Designing a minibinder for a TlpA family reductase

The target is a TlpA family protein disulfide reductase from a Xanthomonadales bacterium.

Target sequence: MKNNILGILLILFIASCNKESNQNEPVKANEPAAVATEQKLKDESFDFVYQDINDKEVKLSDYKGKYVIVNFWATWCKPCRKEIPDFVRFKETYKDKVEILGIDYEDTDLEIVQNFVNDLNINYPILRTDVYAPTDFENANTKGLPTTLVFNPDGEQIDKRVGPVHYEDLVEILGF

Starting binder sequence: DITDEEQEEYQELHLTIVKLTPEQVKNEGLLKALKEKIDNVKDEKRRKQLQKMYERRVKQLRQ

The two are predicted to dock like this:
Amino acid sequence: MKNNILGILLILFIASCNKESNQNEPVKANEPAAVATEQKLKDESFDFVYQDINDKEVKLSDYKGKYVIVNFWATWCKPCRKEIPDFVRFKETYKDKVEILGIDYEDTDLEIVQNFVNDLNINYPILRTDVYAPTDFENANTKGLPTTLVFNPDGEQIDKRVGPVHYEDLVEILGF
Amino acid sequence: DITDEEQEEYQELHLTIVKLTPEQVKNEGLLKALKEKIDNVKDEKRRKQLQKMYERRVKQLRQ
């Protein structure tokens, strides 16, 4: 089956990811900072800054006062493609209380991503990444796609789901 | 449209290219094996996309 060369490459790659992914380093990890945060994450606000696919700057902190759903996805990700219509409906229903931010994690031509966004009538910001210079936030949340985080109106993370999420799951998570 | 197996192959190759390291690009056998897999992708559009990614990424990592 496998070329030894390709198998070696995959093994080395998997070993690096495996050490990080399986060692569940949630915000309350067992390291020194995690001990301090197990009562509650950090008092320091978490934030990020991205450019969207229209070159508009987007910060998590811009959405204080709303729930923010952050979705890591890619156009080639089959389960991502299946969940997006539910996000679109959810945003339409709850836009006064909720923002959705789609973080596009792929090396794919911008035009292809833009066409995908148009074809699915995506109604929320799609944020660009450089997958070759990933942040720690991106590395922690792209072990499996899709990955969905929920932030409350104070900017605190209150949920994380790996795998597809449906409309009813969002209702339950947010308590609507 | 392509088969589920072809889509999985594309996803695997796409991520492999993204996660190449500077150390791996010094291994000629590894690069040749990866290039051969990319060149054997049957769907022309996906093959050309992977080839473009591969060439750009390897060049970037070699400086």

Every structure and outcome here is a computer prediction, and none is a laboratory measurement.

The starting binder has no reliable pose, so its residues have no known contacts. Would swapping histidine 14 to lysine and leucine 15 to phenylalanine, both in its first helix, help or hurt the predicted interaction?

Hurt. This design also lacks a reliable pose, so no contacts explain the decline. The start remains the incumbent, the best design so far.

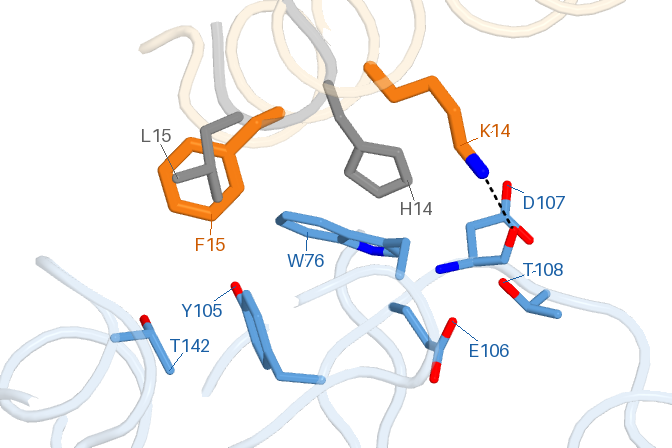
Histidine 14 to lysine and leucine 15 to phenylalanine near the target's Trp76 and Tyr105, with old side chains gray, new ones orange and target residues blue. These views use one predicted model apiece and draw its polar contacts as dashes; the discussion ignores those that don't recur across predictions.

Does swapping glutamine 7 to tryptophan, along with histidine 14 to lysine, reduce the binder's predicted hold?

Yes, the modelled hold is reduced, and the pose is still uncertain. Lys14 is common to both designs so far, but is never tested alone.

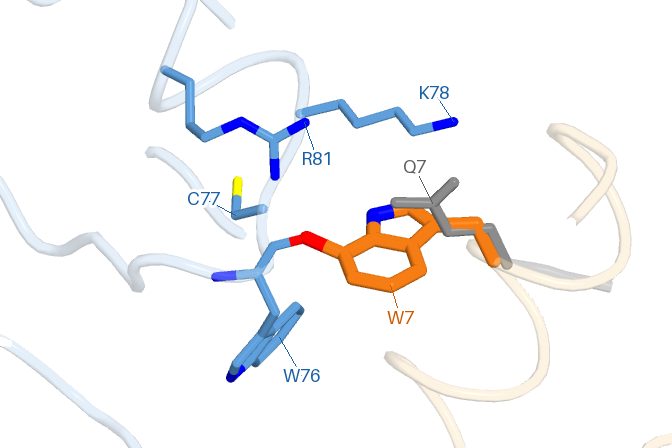
Glutamine 7 to tryptophan with the target's Trp76, Lys78 and Arg81, the old binder overlaid on the new pose.

Would ordering leucine 15 to valine, with leucine 20 to isoleucine in the loop after the first helix, give a better binder?

No, a roughly equivalent one is predicted. Both swaps exchange one hydrophobic side chain for another, and no settled pose emerges. Neither is kept.

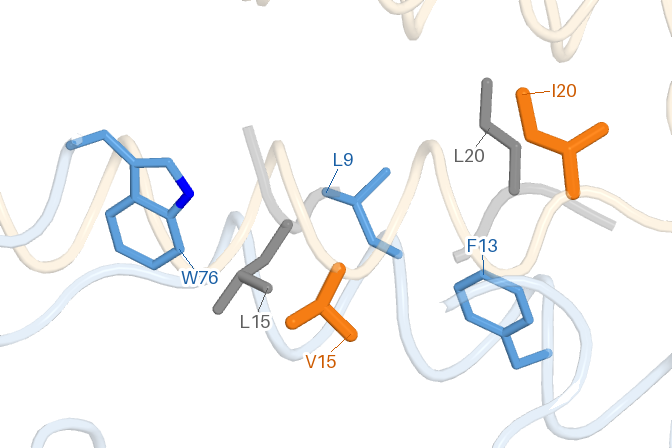
Leucine 15 to valine and leucine 20 to isoleucine with the target's Leu9, Phe13 and Trp76.

Would glutamine 7 to arginine, with lysine 52 to asparagine in the fourth helix, help or hurt?

Hurt, in the prediction. A positive charge moves from one helix to another, but without a dependable pose the cause is unclear.

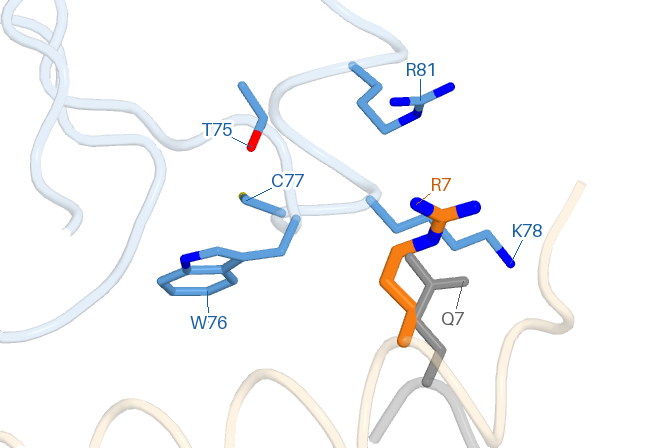
Glutamine 7 to arginine with the target's Trp76, Lys78 and Arg81.

Do tyrosine 10 to phenylalanine in the first helix and lysine 37 to tyrosine in the third loosen the hold?

No, the predicted hold is about the same. Removing a hydroxyl and adding a ring elsewhere leaves the binder's placement unresolved, and the incumbent stays.

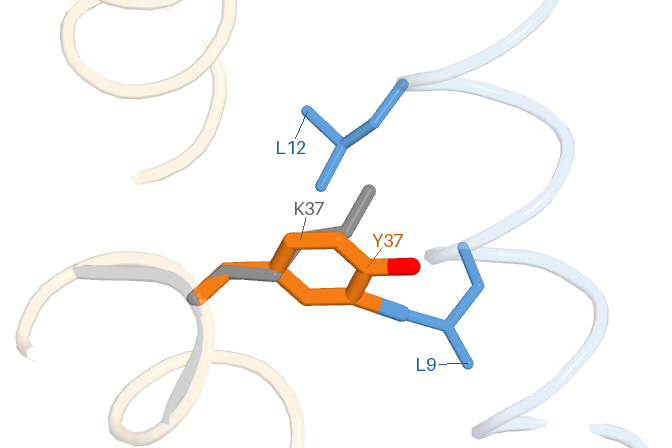
Lysine 37 to tyrosine with the target's Leu9 and Leu12, the old binder overlaid on the new pose.

Would aspartate 4 to proline, at the start of the first helix, and arginine 57 to tyrosine, in the fourth, make a better binder?

No, a worse one is predicted. Two charged side chains are gone, but there is no trustworthy interface to show whether that matters.

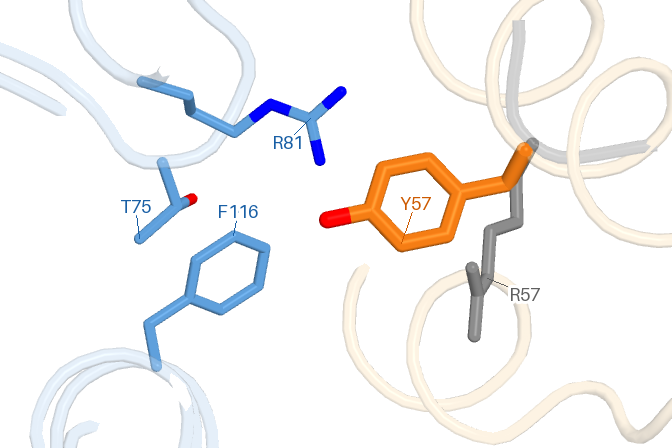
Arginine 57 to tyrosine with the target's Thr75, Arg81 and Phe116, the old binder overlaid on the new pose.

Would valine 18 to alanine, late in the first helix, and arginine 57 to alanine help or hurt?

Hurt, as modelled. Shorter side chains offer less surface to bind with, though that is only a guess while the pose is uncertain.

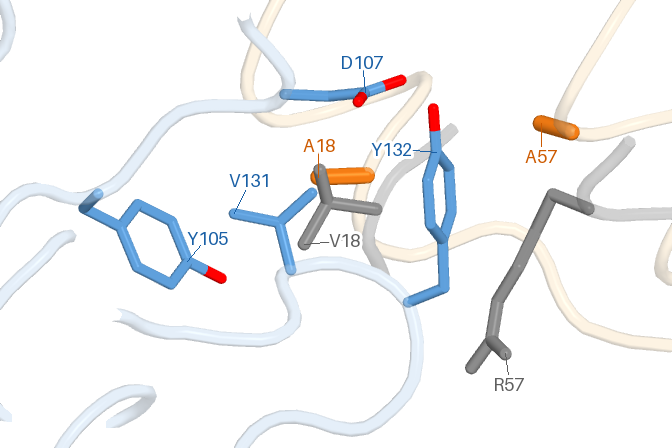
Valine 18 to alanine and arginine 57 to alanine with the target's Tyr105, Val131 and Tyr132.

Neither Gln7 in the binder's first helix nor Gln49 in its fourth has an established contact. Do glutamine 7 to asparagine and glutamine 49 to lysine weaken the hold?

No, the predicted hold becomes far firmer, and a definite pose appears. Asn7 rests against the target's Lys78 and hydrogen bonds to its backbone. Lys49 lies against the target's Asp107, forming a salt bridge and a hydrogen bond to its backbone. An anchor on each helix may fix the binder's orientation, although the credit cannot be divided. This design becomes the incumbent.

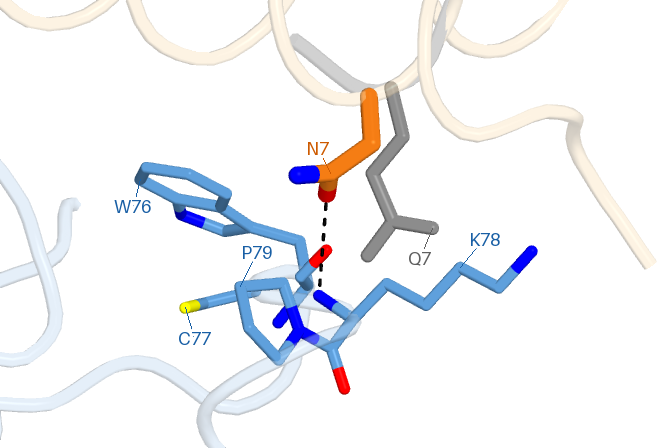
Glutamine 7 to asparagine with the target's Trp76, Lys78 and Pro79, the old binder overlaid on the new pose.

The binder's Gln11 touches the target's Trp76 and hydrogen bonds to the Leu145 backbone, while its Arg57 touches the target's Tyr132 and bonds to that backbone. Would glutamine 11 to methionine and arginine 57 to lysine give a better binder?

Yes, a far better one is predicted. Both hydrogen bonds go, but Met11 nestles against the target's Trp76, Cys77 and Leu145, and Lys57 still meets Tyr132. The binder's Asn7 also gains a bond to the target's Trp76 backbone. That hydrophobic patch plausibly suits a flexible, nonpolar side chain better than an amide, though Lys57 may contribute. Both swaps carry forward.

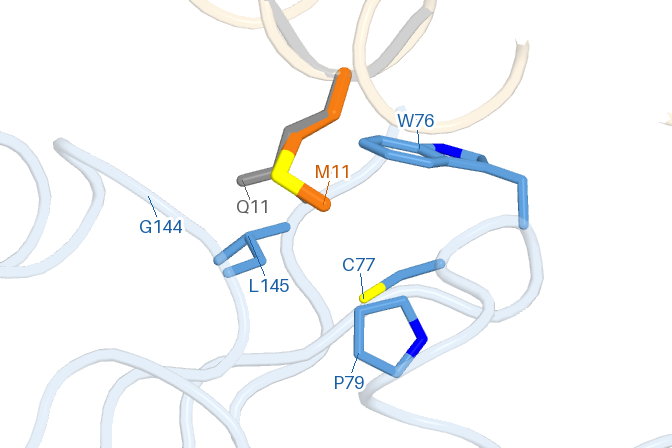
Glutamine 11 to methionine with the target's Trp76, Cys77 and Leu145, the old binder overlaid on the new pose.

In the binder's first helix, Glu12 has no lasting contact, while Lys19 leans on the target's Thr142 and hydrogen bonds to it and to the Asn139 backbone. Would glutamate 12 to tyrosine and lysine 19 to tyrosine help or hurt?

Hurt, and by a large predicted margin. The pose is no longer reliable. Losing Lys19 is the likelier cause, since a rigid ring cannot easily reproduce the bonds of a flexible amine. The incumbent stays.

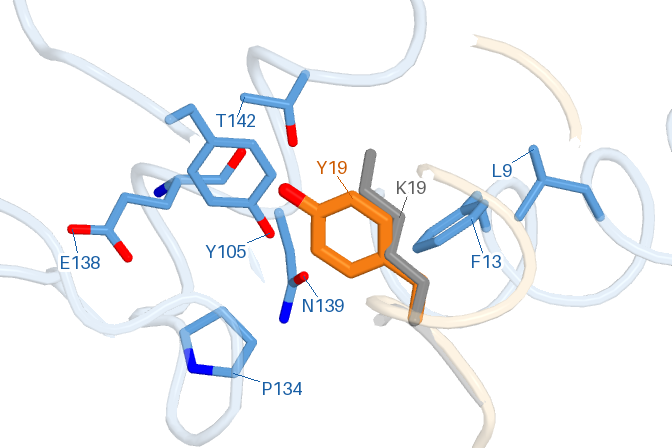
Lysine 19 to tyrosine with the target's Glu138, Asn139 and Thr142, the variant overlaid on the earlier pose.

Ile2, in the binder's opening loop, hydrogen bonds through its backbone to the target's Lys78, and the binder's His14 touches only the target's Trp76. Do isoleucine 2 to valine and histidine 14 to phenylalanine reduce the hold?

No, the modelled hold becomes firmer. Val2 keeps the backbone bond, and Phe14 reaches the target's Trp76, Tyr105, Glu106 and Val131. The pose shifts, and the binder's Met53 gains contact with the target's Tyr132. The larger, less polar ring probably fills this partly aromatic surface better, though it is not tested alone. This is the new incumbent.

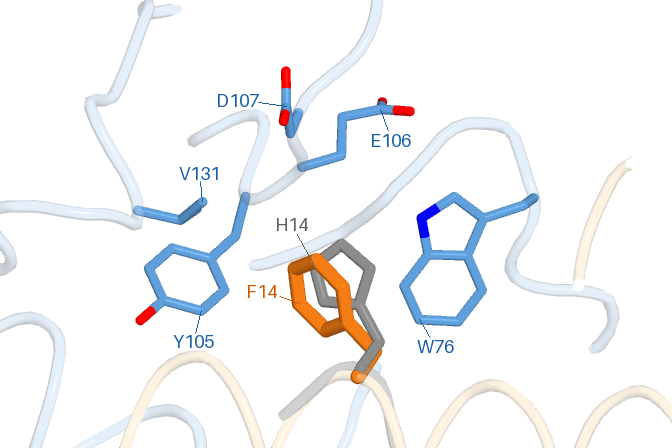
Histidine 14 to phenylalanine with the target's Trp76, Tyr105, Glu106 and Val131.

The binder's Val18 sits against the target's Tyr105 and Val131, and its Lys49 makes the salt bridge and backbone bond with the target's Asp107. Would valine 18 to isoleucine and lysine 49 to glutamate give a better binder?

No, a roughly equivalent one is predicted. Ile18 adds contact with the target's Tyr132, while the binder's Met53 loses it. Glu49 makes no lasting contact, as might be expected of an acid near an aspartate. Either the gain offsets the losses or the salt bridge matters little by this stage. Neither swap is kept.

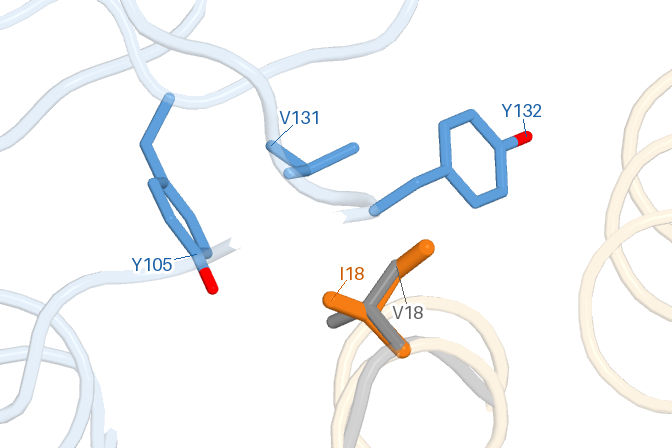
Valine 18 to isoleucine with the target's Tyr105, Val131 and Tyr132, the old binder overlaid on the new pose.

The binder's Met11 meets the target's Trp76, Cys77 and Leu145, and its Arg56, in the fourth helix, lies against the target's Tyr132. Would methionine 11 to leucine and arginine 56 to tyrosine help or hurt?

Hurt, severely, in the prediction, and no dependable pose remains. Branched leucine may not fit where the slender methionine does, or Tyr56 may crowd the target's ring. The incumbent is unchanged.

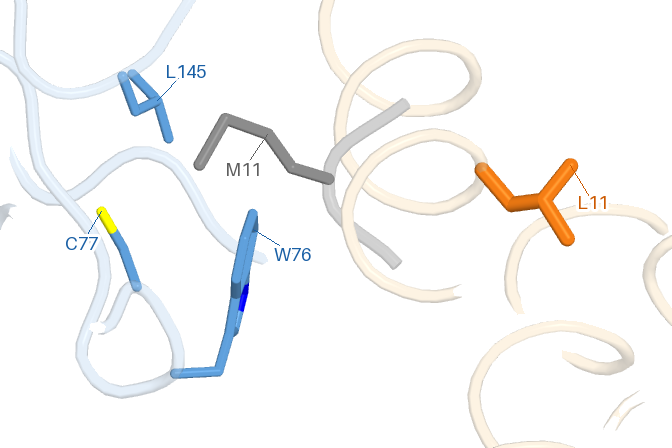
Methionine 11 to leucine with the target's Trp76, Cys77 and Leu145, the variant overlaid on the earlier pose.

The binder's Asp4 forms a salt bridge with the target's Lys78, and its Lys19 bonds to the target's Asn139 and Thr142. Do aspartate 4 to tyrosine and lysine 19 to leucine weaken the hold?

Yes, the predicted hold is greatly reduced, and the pose becomes uncertain. Tyrosine lacks the charge for the salt bridge, and leucine's side chain cannot hydrogen bond. Both replacements of Lys19 accompany a collapse, which suggests that its amine matters. The swaps are dropped.

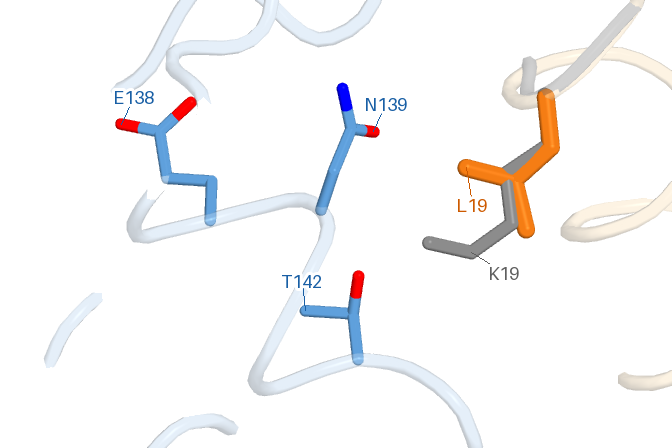
Lysine 19 to leucine with the target's Glu138, Asn139 and Thr142, the variant overlaid on the earlier pose.

The binder's Tyr10 and Met11 both touch the target's Trp76, with Met11 also reaching Cys77 and Leu145. Would tyrosine 10 to glutamate and methionine 11 to leucine give a better binder?

No, a far worse one is predicted, with no settled pose. Leu11 now features in two steep declines, hinting that shape matters here as well as hydrophobicity. Putting a charge in place of the ring beside the target's Trp76 could also be costly. The incumbent stands.

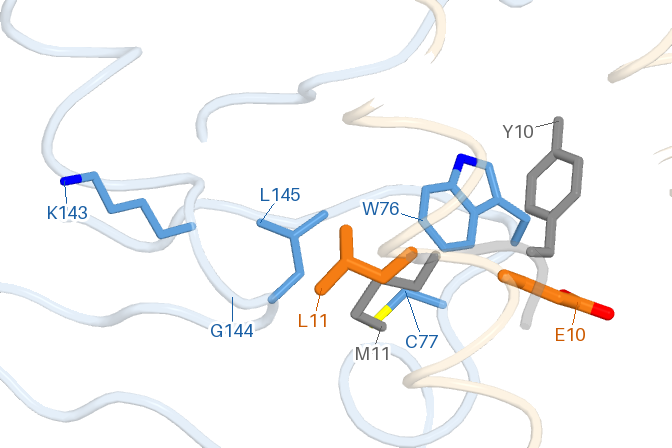
Tyrosine 10 to glutamate and methionine 11 to leucine with the target's Trp76, Cys77 and Leu145.

The binder's Asn7 bonds to the backbone of the target's Trp76 and Lys78, and its Lys49 pairs with the target's Asp107. Would asparagine 7 to aspartate and lysine 49 to arginine help or hurt?

Hurt, as computed. Asp7 keeps its contacts with Lys78 but loses the Trp76 bond, perhaps because it lacks the amide's hydrogen donor. Arg49 keeps only the bond to the Asp107 backbone, so a positive charge does not guarantee a salt bridge. The binder's Met53 also loses touch with Asp107. Neither swap is adopted.

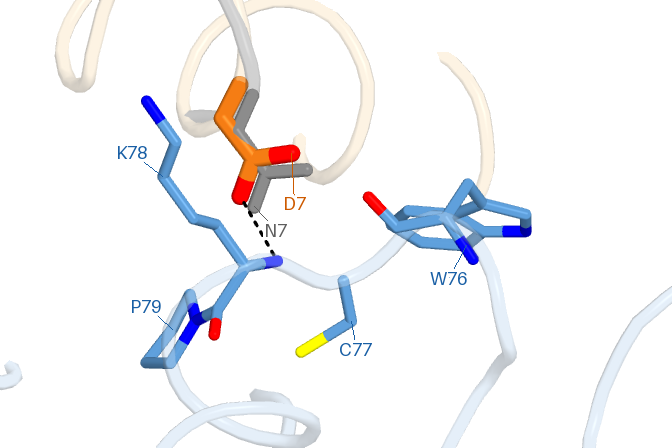
Asparagine 7 to aspartate with the target's Trp76 and Lys78, the old binder overlaid on the new pose.

The binder's Phe14 spans the target's Trp76, Tyr105, Glu106 and Val131, and its Arg56 rests on the target's Tyr132. Do phenylalanine 14 to leucine and arginine 56 to methionine reduce the hold?

Yes, the modelled hold falls sharply, and the binder can no longer be placed reliably. Leucine may cover that surface less well than a flat ring. Arg56 has also been lost in two large declines, so its charged group may matter beside the tyrosine. The incumbent stays.

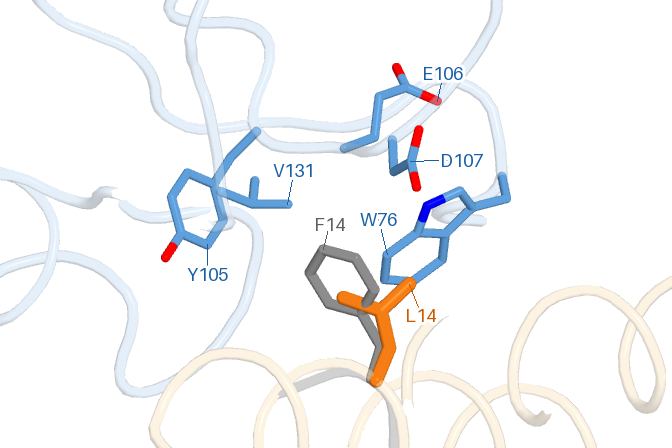
Phenylalanine 14 to leucine with the target's Trp76, Tyr105 and Val131, the variant overlaid on the earlier pose.

The binder's Tyr10 touches the target's Trp76, and its Val18 touches the target's Tyr105 and Val131. Would tyrosine 10 to methionine and valine 18 to leucine give a better binder?

No, a worse one is predicted. Met10 still meets Trp76 and Leu18 adds the target's Tyr132, but the pose shifts. The binder's Lys49 gains a hydrogen bond to the target's Thr108, while Asn7 loses its Trp76 bond, Phe14 loses Val131 and Leu15 loses Tyr105. The new side chains may nudge the first helix out of its best fit. Neither is kept.

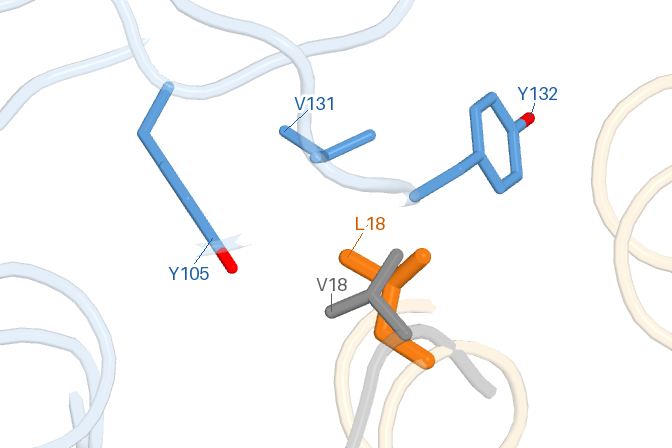
Valine 18 to leucine with the target's Tyr105, Val131 and Tyr132.

The best design overall carries Val2, Asn7, Met11, Phe14, Lys49 and Lys57. It is predicted to bind far better than the start, with a well-defined interface.

Final binder sequence: DVTDEENEEYMELFLTIVKLTPEQVKNEGLLKALKEKIDNVKDEKRRKKLQKMYERKVKQLRQ

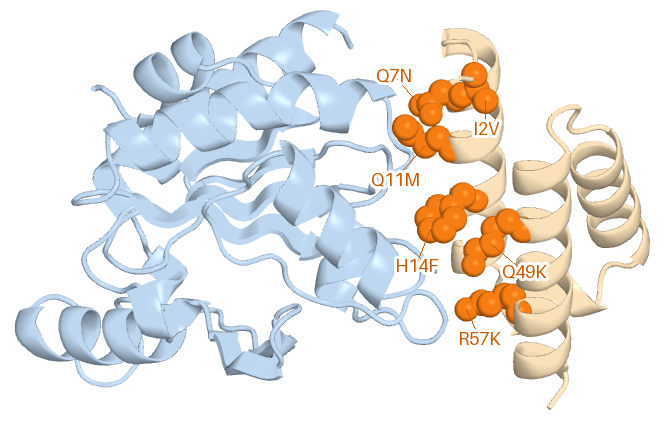
The final complex, with the target pale blue, the binder pale orange and the side chains that differ from the start as orange spheres.

What does this target want from a binder? The predictions favor a hydrophobic stripe along the first helix: an aromatic ring at 10 and a flexible methionine at 11 against the target's Trp76, phenylalanine at 14 bridging Trp76 and Tyr105, and Leu15 with valine or perhaps isoleucine at 18 near Tyr105. Polar groups secure both ends. The binder's Asp4, Asn7 and position 2 backbone engage the target's Lys78, while Lys19 bonds to the target's Asn139 and Thr142.

On the fourth helix, the favored design has Arg46 bonding to the target's Trp76 backbone and Lys49 pairing with its Asp107, although that salt bridge appears dispensable alongside Ile18. The binder's long Met53, Arg56 and Lys57 side chains lie against the target's Tyr132, and Gln60 bonds to that residue's backbone.

The predictions most strongly disfavor designs with leucine at 11 or 14, an acid at 10, tyrosine at 4, or a replacement for Lys19 or Arg56. Because the swaps all come in pairs, each preference for a single position remains an inference.